Engineer: Which surface of this odorant binding protein from Panheteroptera does the minibinder cover?

The target sequence: MPGQRVIYKGFAVIADSLDMDLQWRCLLLLGLTIYLLVPYTEAYMTQAQMKQAMKTVRNVCLPKSGVSKDALAKMLTGEFDAEDRKLKCYLGCVLGMMQAVKNNKVSLNMIRNQVTKMLAPDVSKKIMAAFESCEGSTGEDNCDLAFNFAKCVYDADPENFFVP

The starting binder, 69 residues long: MYKKIFNNPKLETPEDYYASLDDVDESLAWAGLSIEELERELERVINSGEGGFKANVLRAILEEKRAAQ

Predicted starting complex, target first:
């Protein structure tokens, strides 16, 4: 009579459901709690993914622009060299990858859409406040626009300013 | 910013920040994925509407991995 055990697999699943009501309720509750926790834990980029994203953008935009690492370090301390065209076009490349500049315009709707999917709400709120205050930035081309926007953002919130 | 955003008080200077980007644990990031896994992740990101920035980063990582074959 060994062959009947194999035939009953579908039957046993149904019977187990009926006979193990407490265990079924515990599994349902555990599954529901895991389901409810997933949106809180996986909606945004991890710190490792964020660091790699910054490294990747730098690896794309450094060679395209030819900007020096010294110029980037100085900019993070507030030294924005308006005579450094390589720096301006580095920033243009970075904002282009963010889809933040199109046809010599800053798109705050595009920036907001990206930032809210990258960062947790408390962090994204701080960063977006600086970006919103700089919506009116202008430039003669995308490089000039990106430089002027980045300087405006730094001046609005130097403590939260960062660039790849 | 880099100190607060990455929750790391040791990132006091721009040089500390840039050094920290070079010290990424790739096993916890996209670089640890195979080309096929990255292609699936890129397709998922495009289809989910998660944003063009993630897609641009994944394309750049894929280009680097494919060139290294």
């Amino acid at each position: 009579m060994p062959g009947q055990r194999v035939i009953y697999k579908g039957f046993a699943v149904i019977a187990d459901s009926l006979d193990m009501d407490l265990q079924w309720r515990c599994l349902l509750l555990l599954g529901l709690t895991i389901y409810l926790l997933v949106p809180y834990t996986e909606a945004y980029m991890t710190q490792a993914q964020m660091k790699q994203a910054m490294k990747t953008v730098r690896n794309v935009c450094l060679p395209k622009s030819g900007v020096s690492k010294d110029a980037l370090a100085k900019m993070l301390t507030g030294e924005f060299d308006a005579e450094d065209r390589k720096l301006k076009c580095y920033l243009g490349c970075v904002l282009g990858m963010m889809q933040a500049v199109k046809n010599n315009k800053v798109s705050l709707n595009m920036i907001r859409n990206q930032v809210t999917k990258m960062l947790a709400p408390d962090v994204s709120k701080k960063i977006m406040a600086a970006f919103e205050s700089c919506e009116g930035s202008t430039g003669e081309d995308n490089c000039d626009l990106a430089f002027n926007f980045a300087k405006c953002v730094y001046d609005a919130d130097p403590e939260n300013f960062f660039v790849p | 910013m880099y100190k607060k955003i990455f929750n790391n008080p040791k990132l006091e200077t721009p040089e500390d920040y840039y050094a920290s980007l070079d010290d990424v644990d790739e096993s916890l990031a996209w670089a640890g994925l195979s080309i096929e896994e990255l292609e699936r992740e890129l397709e998922r990101v495009i289809n989910s509407g998660e944003g063009g920035f993630k897609a641009n980063v994944l394309r750049a990582i894929l280009e680097e991995k494919r060139a290294a074959q």

Analyst: It straddles the target helix running from Q47 to V60. On one side, binder helices 1 and 2 reach target L76 and the C-terminal tail. On the other, binder helix 5 meets a methionine-rich patch around target M98 and M118. All structures and binding effects here are computed, not measured. Each trial makes swaps in the template, the best binder so far.

Engineer: Is binding lost with Y17->Q + Y18->K + K54->R?

Analyst: Yes, predicted binding declines sharply. Binder Y17 and Y18 normally cover target L76 and the tail, while binder K54 touches target M45. The variant cannot be placed reliably, so I can only infer that polar side chains replace those rings poorly.

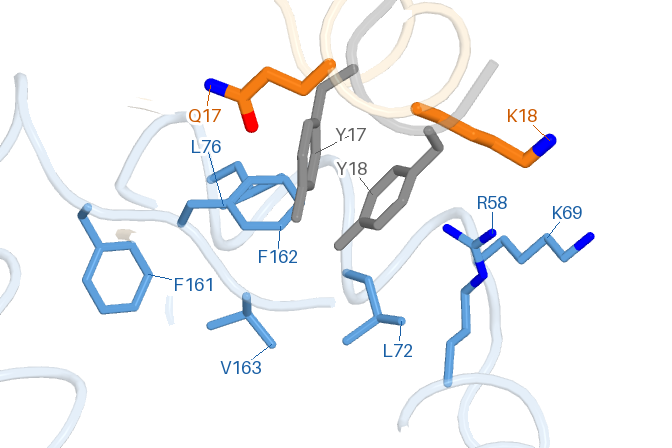
Y17->Q + Y18->K, with old side chains gray, new ones orange and target residues, including R58, L76 and V163, blue. These views use one predicted model apiece and draw its polar contacts as dashes; the text counts only contacts that most of the models share.

Engineer: Suppose someone swaps in I5->L + L21->Q. Is that an upgrade?

Analyst: No, a large predicted downgrade, with no dependable pose. In the template, binder I5 touches target I127, and binder L21 rests on target K51 and M54. Glutamine may be too polar beside that methionine, though either swap could be responsible.

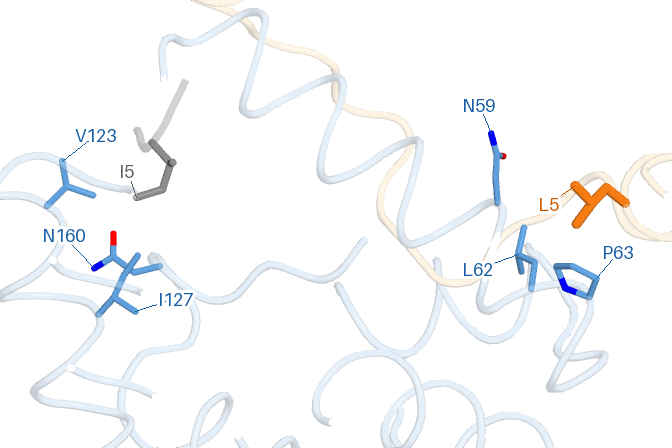
I5->L, overlaid on the earlier pose, with target V123, I127 and N160.

Engineer: Before I put E50->Q + F53->R + V57->H on the order sheet, does it hurt binding?

Analyst: Yes, predicted binding suffers badly, and the pose becomes uncertain. Binder E50 only grazes target K117, but binder F53 nestles among target A53, V57, M98 and M118, and binder V57 meets target A53 and T56. Arginine probably pays dearly for bringing charge into that greasy patch.

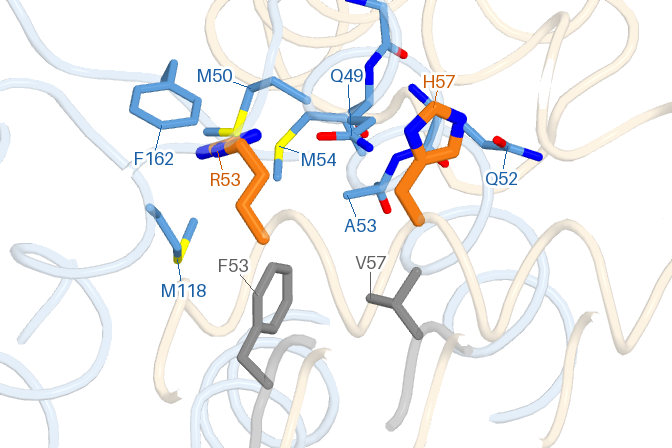
F53->R + V57->H, overlaid on the earlier pose, with target Q52, A53 and M118.

Engineer: How would L21->H + E64->Y change engagement with the target?

Analyst: It weakens modelled engagement. Binder H21 keeps target M54 but loses K51, and binder Y64 finds no stable partner where glutamate skims target N59. A flat, polar ring may fit position 21 less well than leucine.

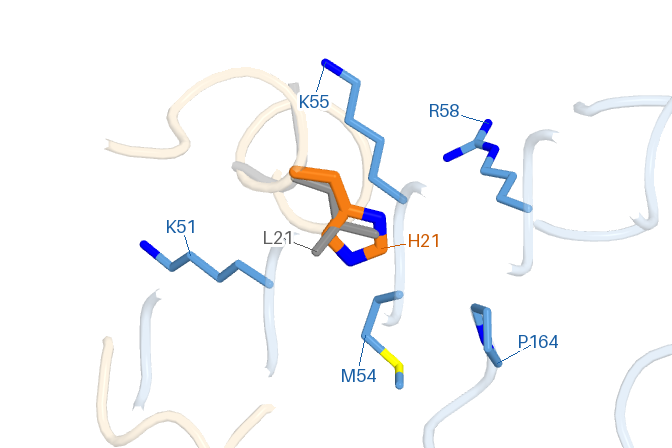
L21->H with target K51, M54 and K55.

Engineer: Is binding lost with K54->L + E64->K?

Analyst: No, predicted binding improves, and both swaps enter the template. Their own contacts don't explain it: binder L54 touches target M45 less than lysine does, and binder K64 has no steady partner. The benefit may be indirect, since binder E26 gains packing on target Q52 and a salt bridge to K55, while binder I5 reaches target V123.

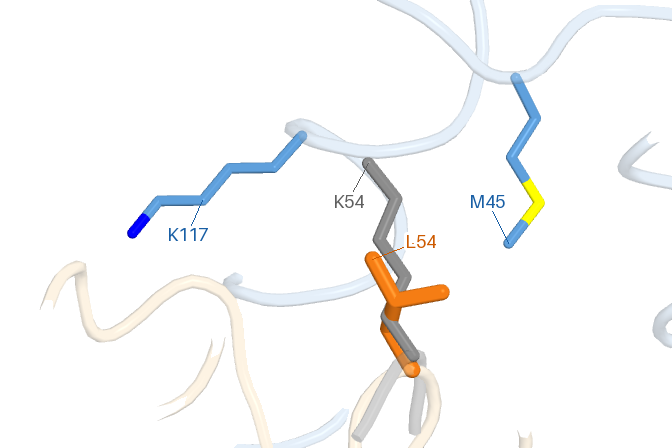
K54->L with target M45 and K117.

Engineer: Would Y2->F + W30->F be an upgrade?

Analyst: No, a predicted downgrade. Binder F2 keeps target L76 and adds F162, but loses a backbone hydrogen bond to target E159. Binder F30 still covers target M45 and Q49 but stops packing against Q52 and A53, suggesting that the smaller ring cannot span this site.

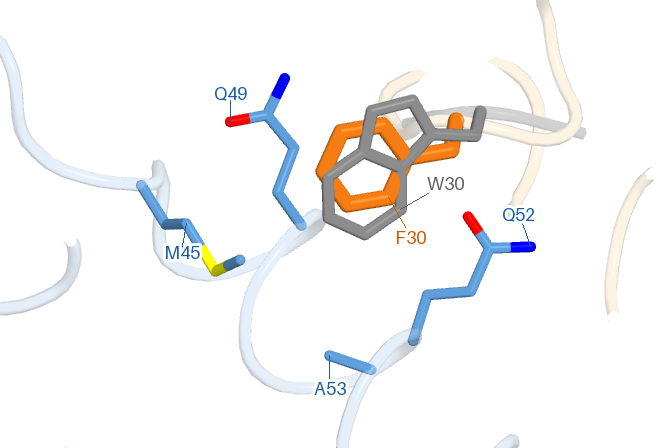
W30->F with target M45, Q49, Q52 and A53.

Engineer: Before I order Y2->F + L21->I + A31->G, does it hurt binding?

Analyst: No, it's actually predicted to help, and all three join the template. Binder I21 keeps target M54 and trades K51 for K55. Binder F2 and G31 give up backbone hydrogen bonds to target E159 and Q52, respectively. However, binder F6 gains target M54, and binder Y18 and S20 gain hydrogen bonds to target V163 and K51. The helices may settle more snugly, though no swap earns the credit alone.

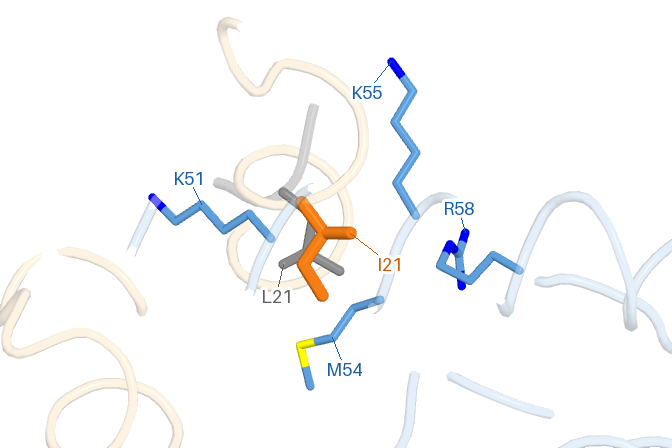
L21->I with target K51, M54, K55 and R58.

Engineer: How would I5->M + I21->Y + E26->T change engagement?

Analyst: It weakens predicted engagement. Binder M5 adds target M50, and binder Y21 spreads further and hydrogen-bonds to target R58. But binder T26 lacks the charge for the salt bridge to target K55, and the hydrogen bonds from binder Y18 and S20 disappear. Those losses may outweigh the extra packing.

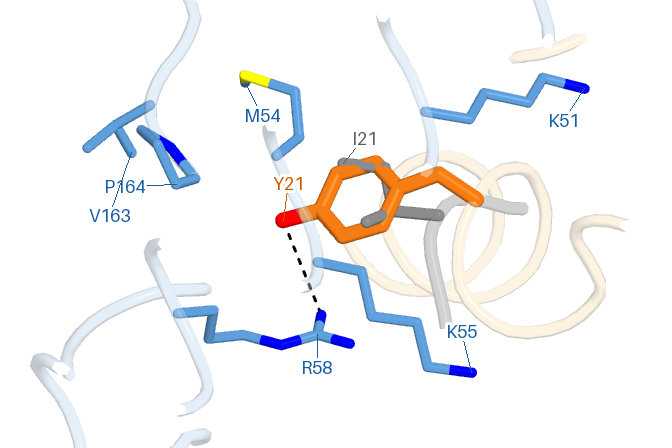
I21->Y with target M54, K55, R58 and P164.

Engineer: Is binding lost with Y17->D + E50->A + L54->I?

Analyst: Yes, modelled binding declines. Binder A50 keeps target K117, and binder I54 adds target M118 to M45. Binder D17 touches target F162 but loses tyrosine's hold on L76 and V163. A short, charged side chain on this nonpolar surface is the likeliest cost.

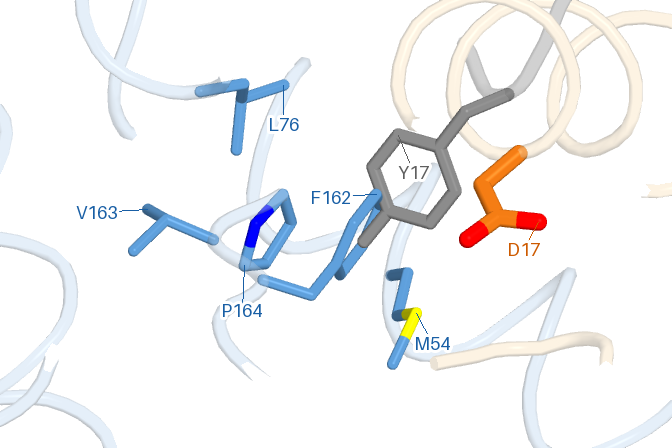
Y17->D with target L76, F162 and V163.

Engineer: Suppose someone swaps in P14->A + I21->L + W30->F. An upgrade?

Analyst: No, a computed downgrade. Binder A14 loses target T77, binder L21 shifts from target K55 back to K51, and binder F30 loses target A53. Both trials containing W30->F fare worse, which hints that tryptophan's breadth matters.

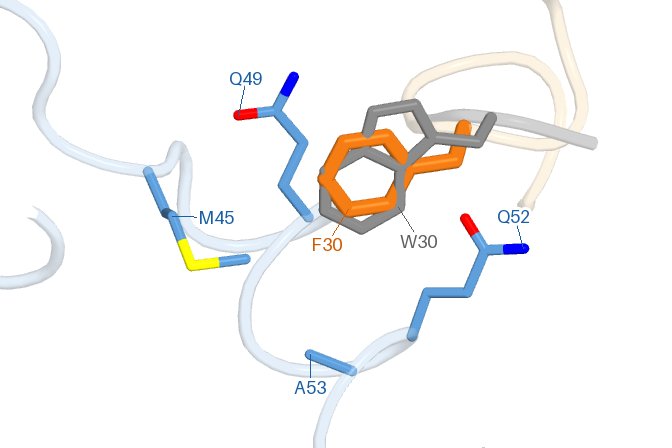
W30->F with target M45, Q49, Q52 and A53.

Engineer: Before F6->Y + F53->N goes on the order sheet, does it hurt?

Analyst: Yes, expected binding suffers greatly, and no trustworthy pose emerges. Binder F6 lies against target M50, K51 and M54, where an added hydroxyl may not fit. Asparagine at binder position 53 is probably too small and polar for the methionine patch.

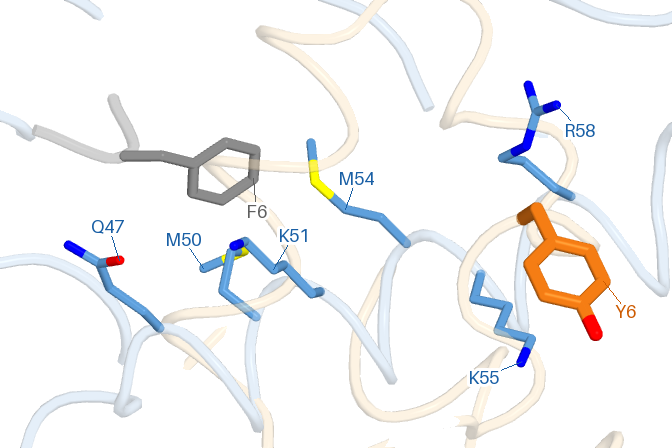
F6->Y, overlaid on the earlier pose, with target Q47, M50, K51 and M54.

Engineer: What would A29->S + W30->I + E50->G do to engagement?

Analyst: It greatly weakens predicted engagement. Binder S29 exchanges alanine's packing for a hydrogen bond to target Q52, and binder G50 lets go of target K117. Binder I30 merely brushes target Q52, so losing tryptophan's broad nonpolar face plausibly explains much of the drop.

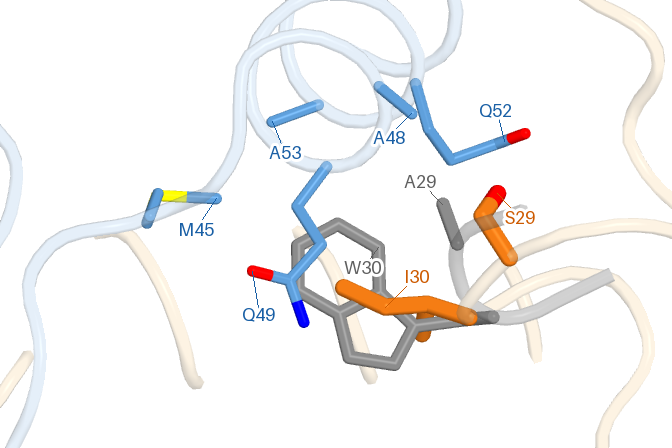
A29->S + W30->I with target M45, A48, Q49 and Q52.

Engineer: Is binding lost with F6->T + F53->L + V57->E?

Analyst: Yes, computed binding falls steeply. Binder T6 has no lasting contact, and binder L53 packs only against target M98. Binder E57 hydrogen-bonds to target T56 but leaves A53. Nonpolar contact shrinks at all three sites, so each may contribute.

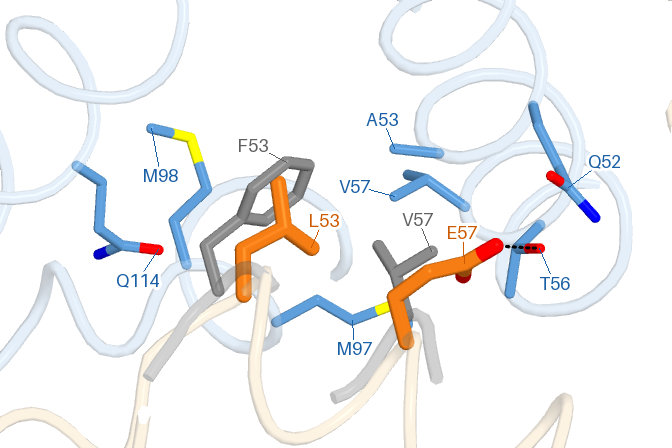
F53->L + V57->E with target A53, T56, M98 and Q114.

Engineer: Suppose the swaps are Y17->F + Y18->F. Is that an upgrade?

Analyst: No, more of a wash in the predictions, so the template stays. Both binder rings lose their hydrogen bonds to the backbone of target V163 but keep L76. Binder F17 picks up target M54 and F162, and binder F18 target A73. The rings seem to matter more than the hydroxyls.

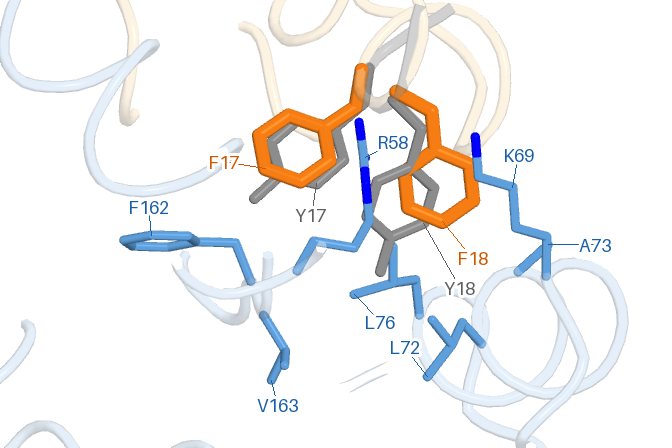
Y17->F + Y18->F with target L72, L76, F162 and V163.

Engineer: Before I order K4->V + V57->E, does it hurt binding?

Analyst: Yes, predicted binding suffers severely. Binder V4 removes a positive charge near target K126 and touches V123 and N160, which looks helpful. But binder E57 again loses target A53 while bonding to T56, and binder G52 loses its hydrogen bond to target Q114. Partly burying glutamate is the more plausible penalty.

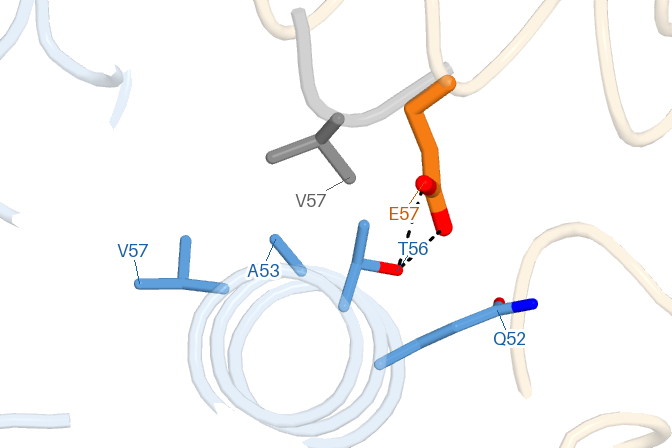
V57->E with target Q52, A53, T56 and V57.

Engineer: How would Y18->W + F53->W change engagement?

Analyst: It weakens modelled engagement. Binder W18 moves toward target K69 and A73, abandoning R58 and the tail. Binder W53 keeps phenylalanine's partners and adds others, including target M45, but binder G52 loses its bond to target Q114. The larger rings may disturb the surrounding fit.

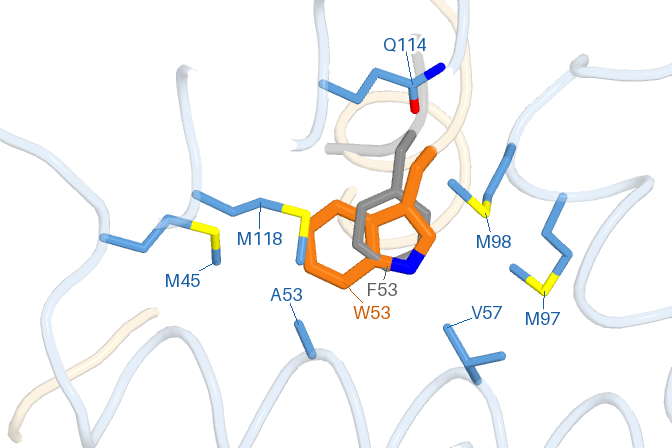
F53->W with target M45, M97, M98, Q114 and M118.

Engineer: Is binding lost with G31->V + I61->F?

Analyst: Yes, predicted binding drops a long way. Binder V31, like glycine, hardly meets target Q52, and binder F61 only skims target Q52 and T56, where isoleucine packs. Binder F6 also loses target M50 and K51, so the added bulk may shift the whole binder.

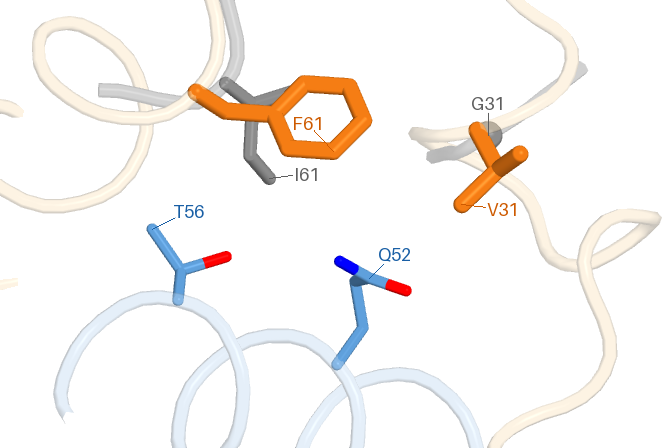
G31->V + I61->F with target Q52 and T56.

Engineer: Would swapping in M1->I + L54->H + N56->P be an upgrade?

Analyst: No, a predicted downgrade. Binder I1 leaves target L76 for I127 and N160 and gains a backbone bond to E159, while binder H54 keeps target M45. Binder P56 touches target M97 but cannot donate asparagine's hydrogen bond. Proline may also distort helix 5, where binder G52 loses its bond to target Q114.

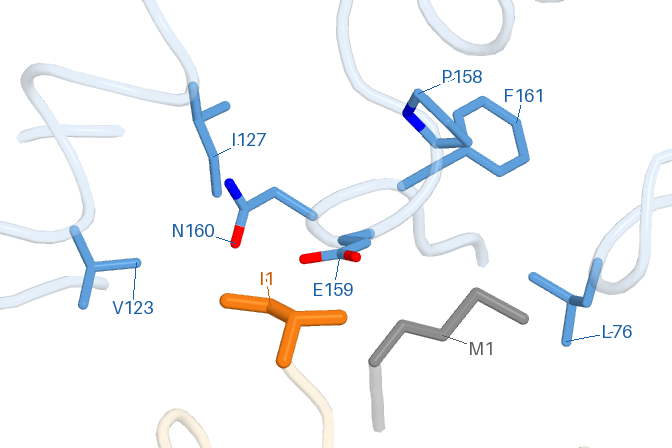
M1->I with target L76, I127, E159 and N160.

Engineer: Which design comes out best?

Analyst: The one carrying Y2->F + L21->I + A31->G + K54->L + E64->K. It is predicted to bind far better than the start, with a confidently modelled interface.

Its sequence: MFKKIFNNPKLETPEDYYASIDDVDESLAWGGLSIEELERELERVINSGEGGFLANVLRAILEKKRAAQ

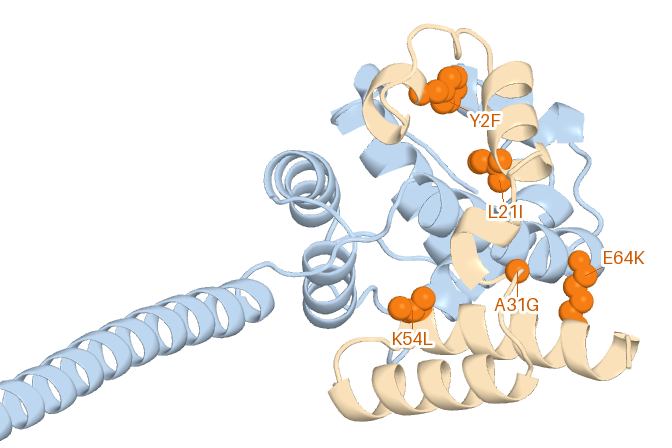
The final complex, with the target pale blue, the binder pale orange and side chains that differ from the start as orange spheres.

Engineer: What does this target want from a binder?

Analyst: Every trial combines swaps, so preferences at single positions are inferences. The predictions favor aromatic anchors around the central target helix: binder F53 in the methionine patch, binder W30 across target M45 and A53, binder F6 on target M50 and M54, and tyrosine or phenylalanine at binder positions 17 and 18 over target L76.

Between those anchors, they favor the compact, branched binder residues I21, V57 and I61. Polar support appears to come from binder E26 pairing with target K55, and from binder G52 and N56 hydrogen-bonding to target Q114 and M97. They disfavor small or charged replacements for the anchors, glutamate at binder position 57, proline within helix 5, and extra bulk at binder positions 18, 21, 31, 53 and 61, even where a larger side chain touches more of the target.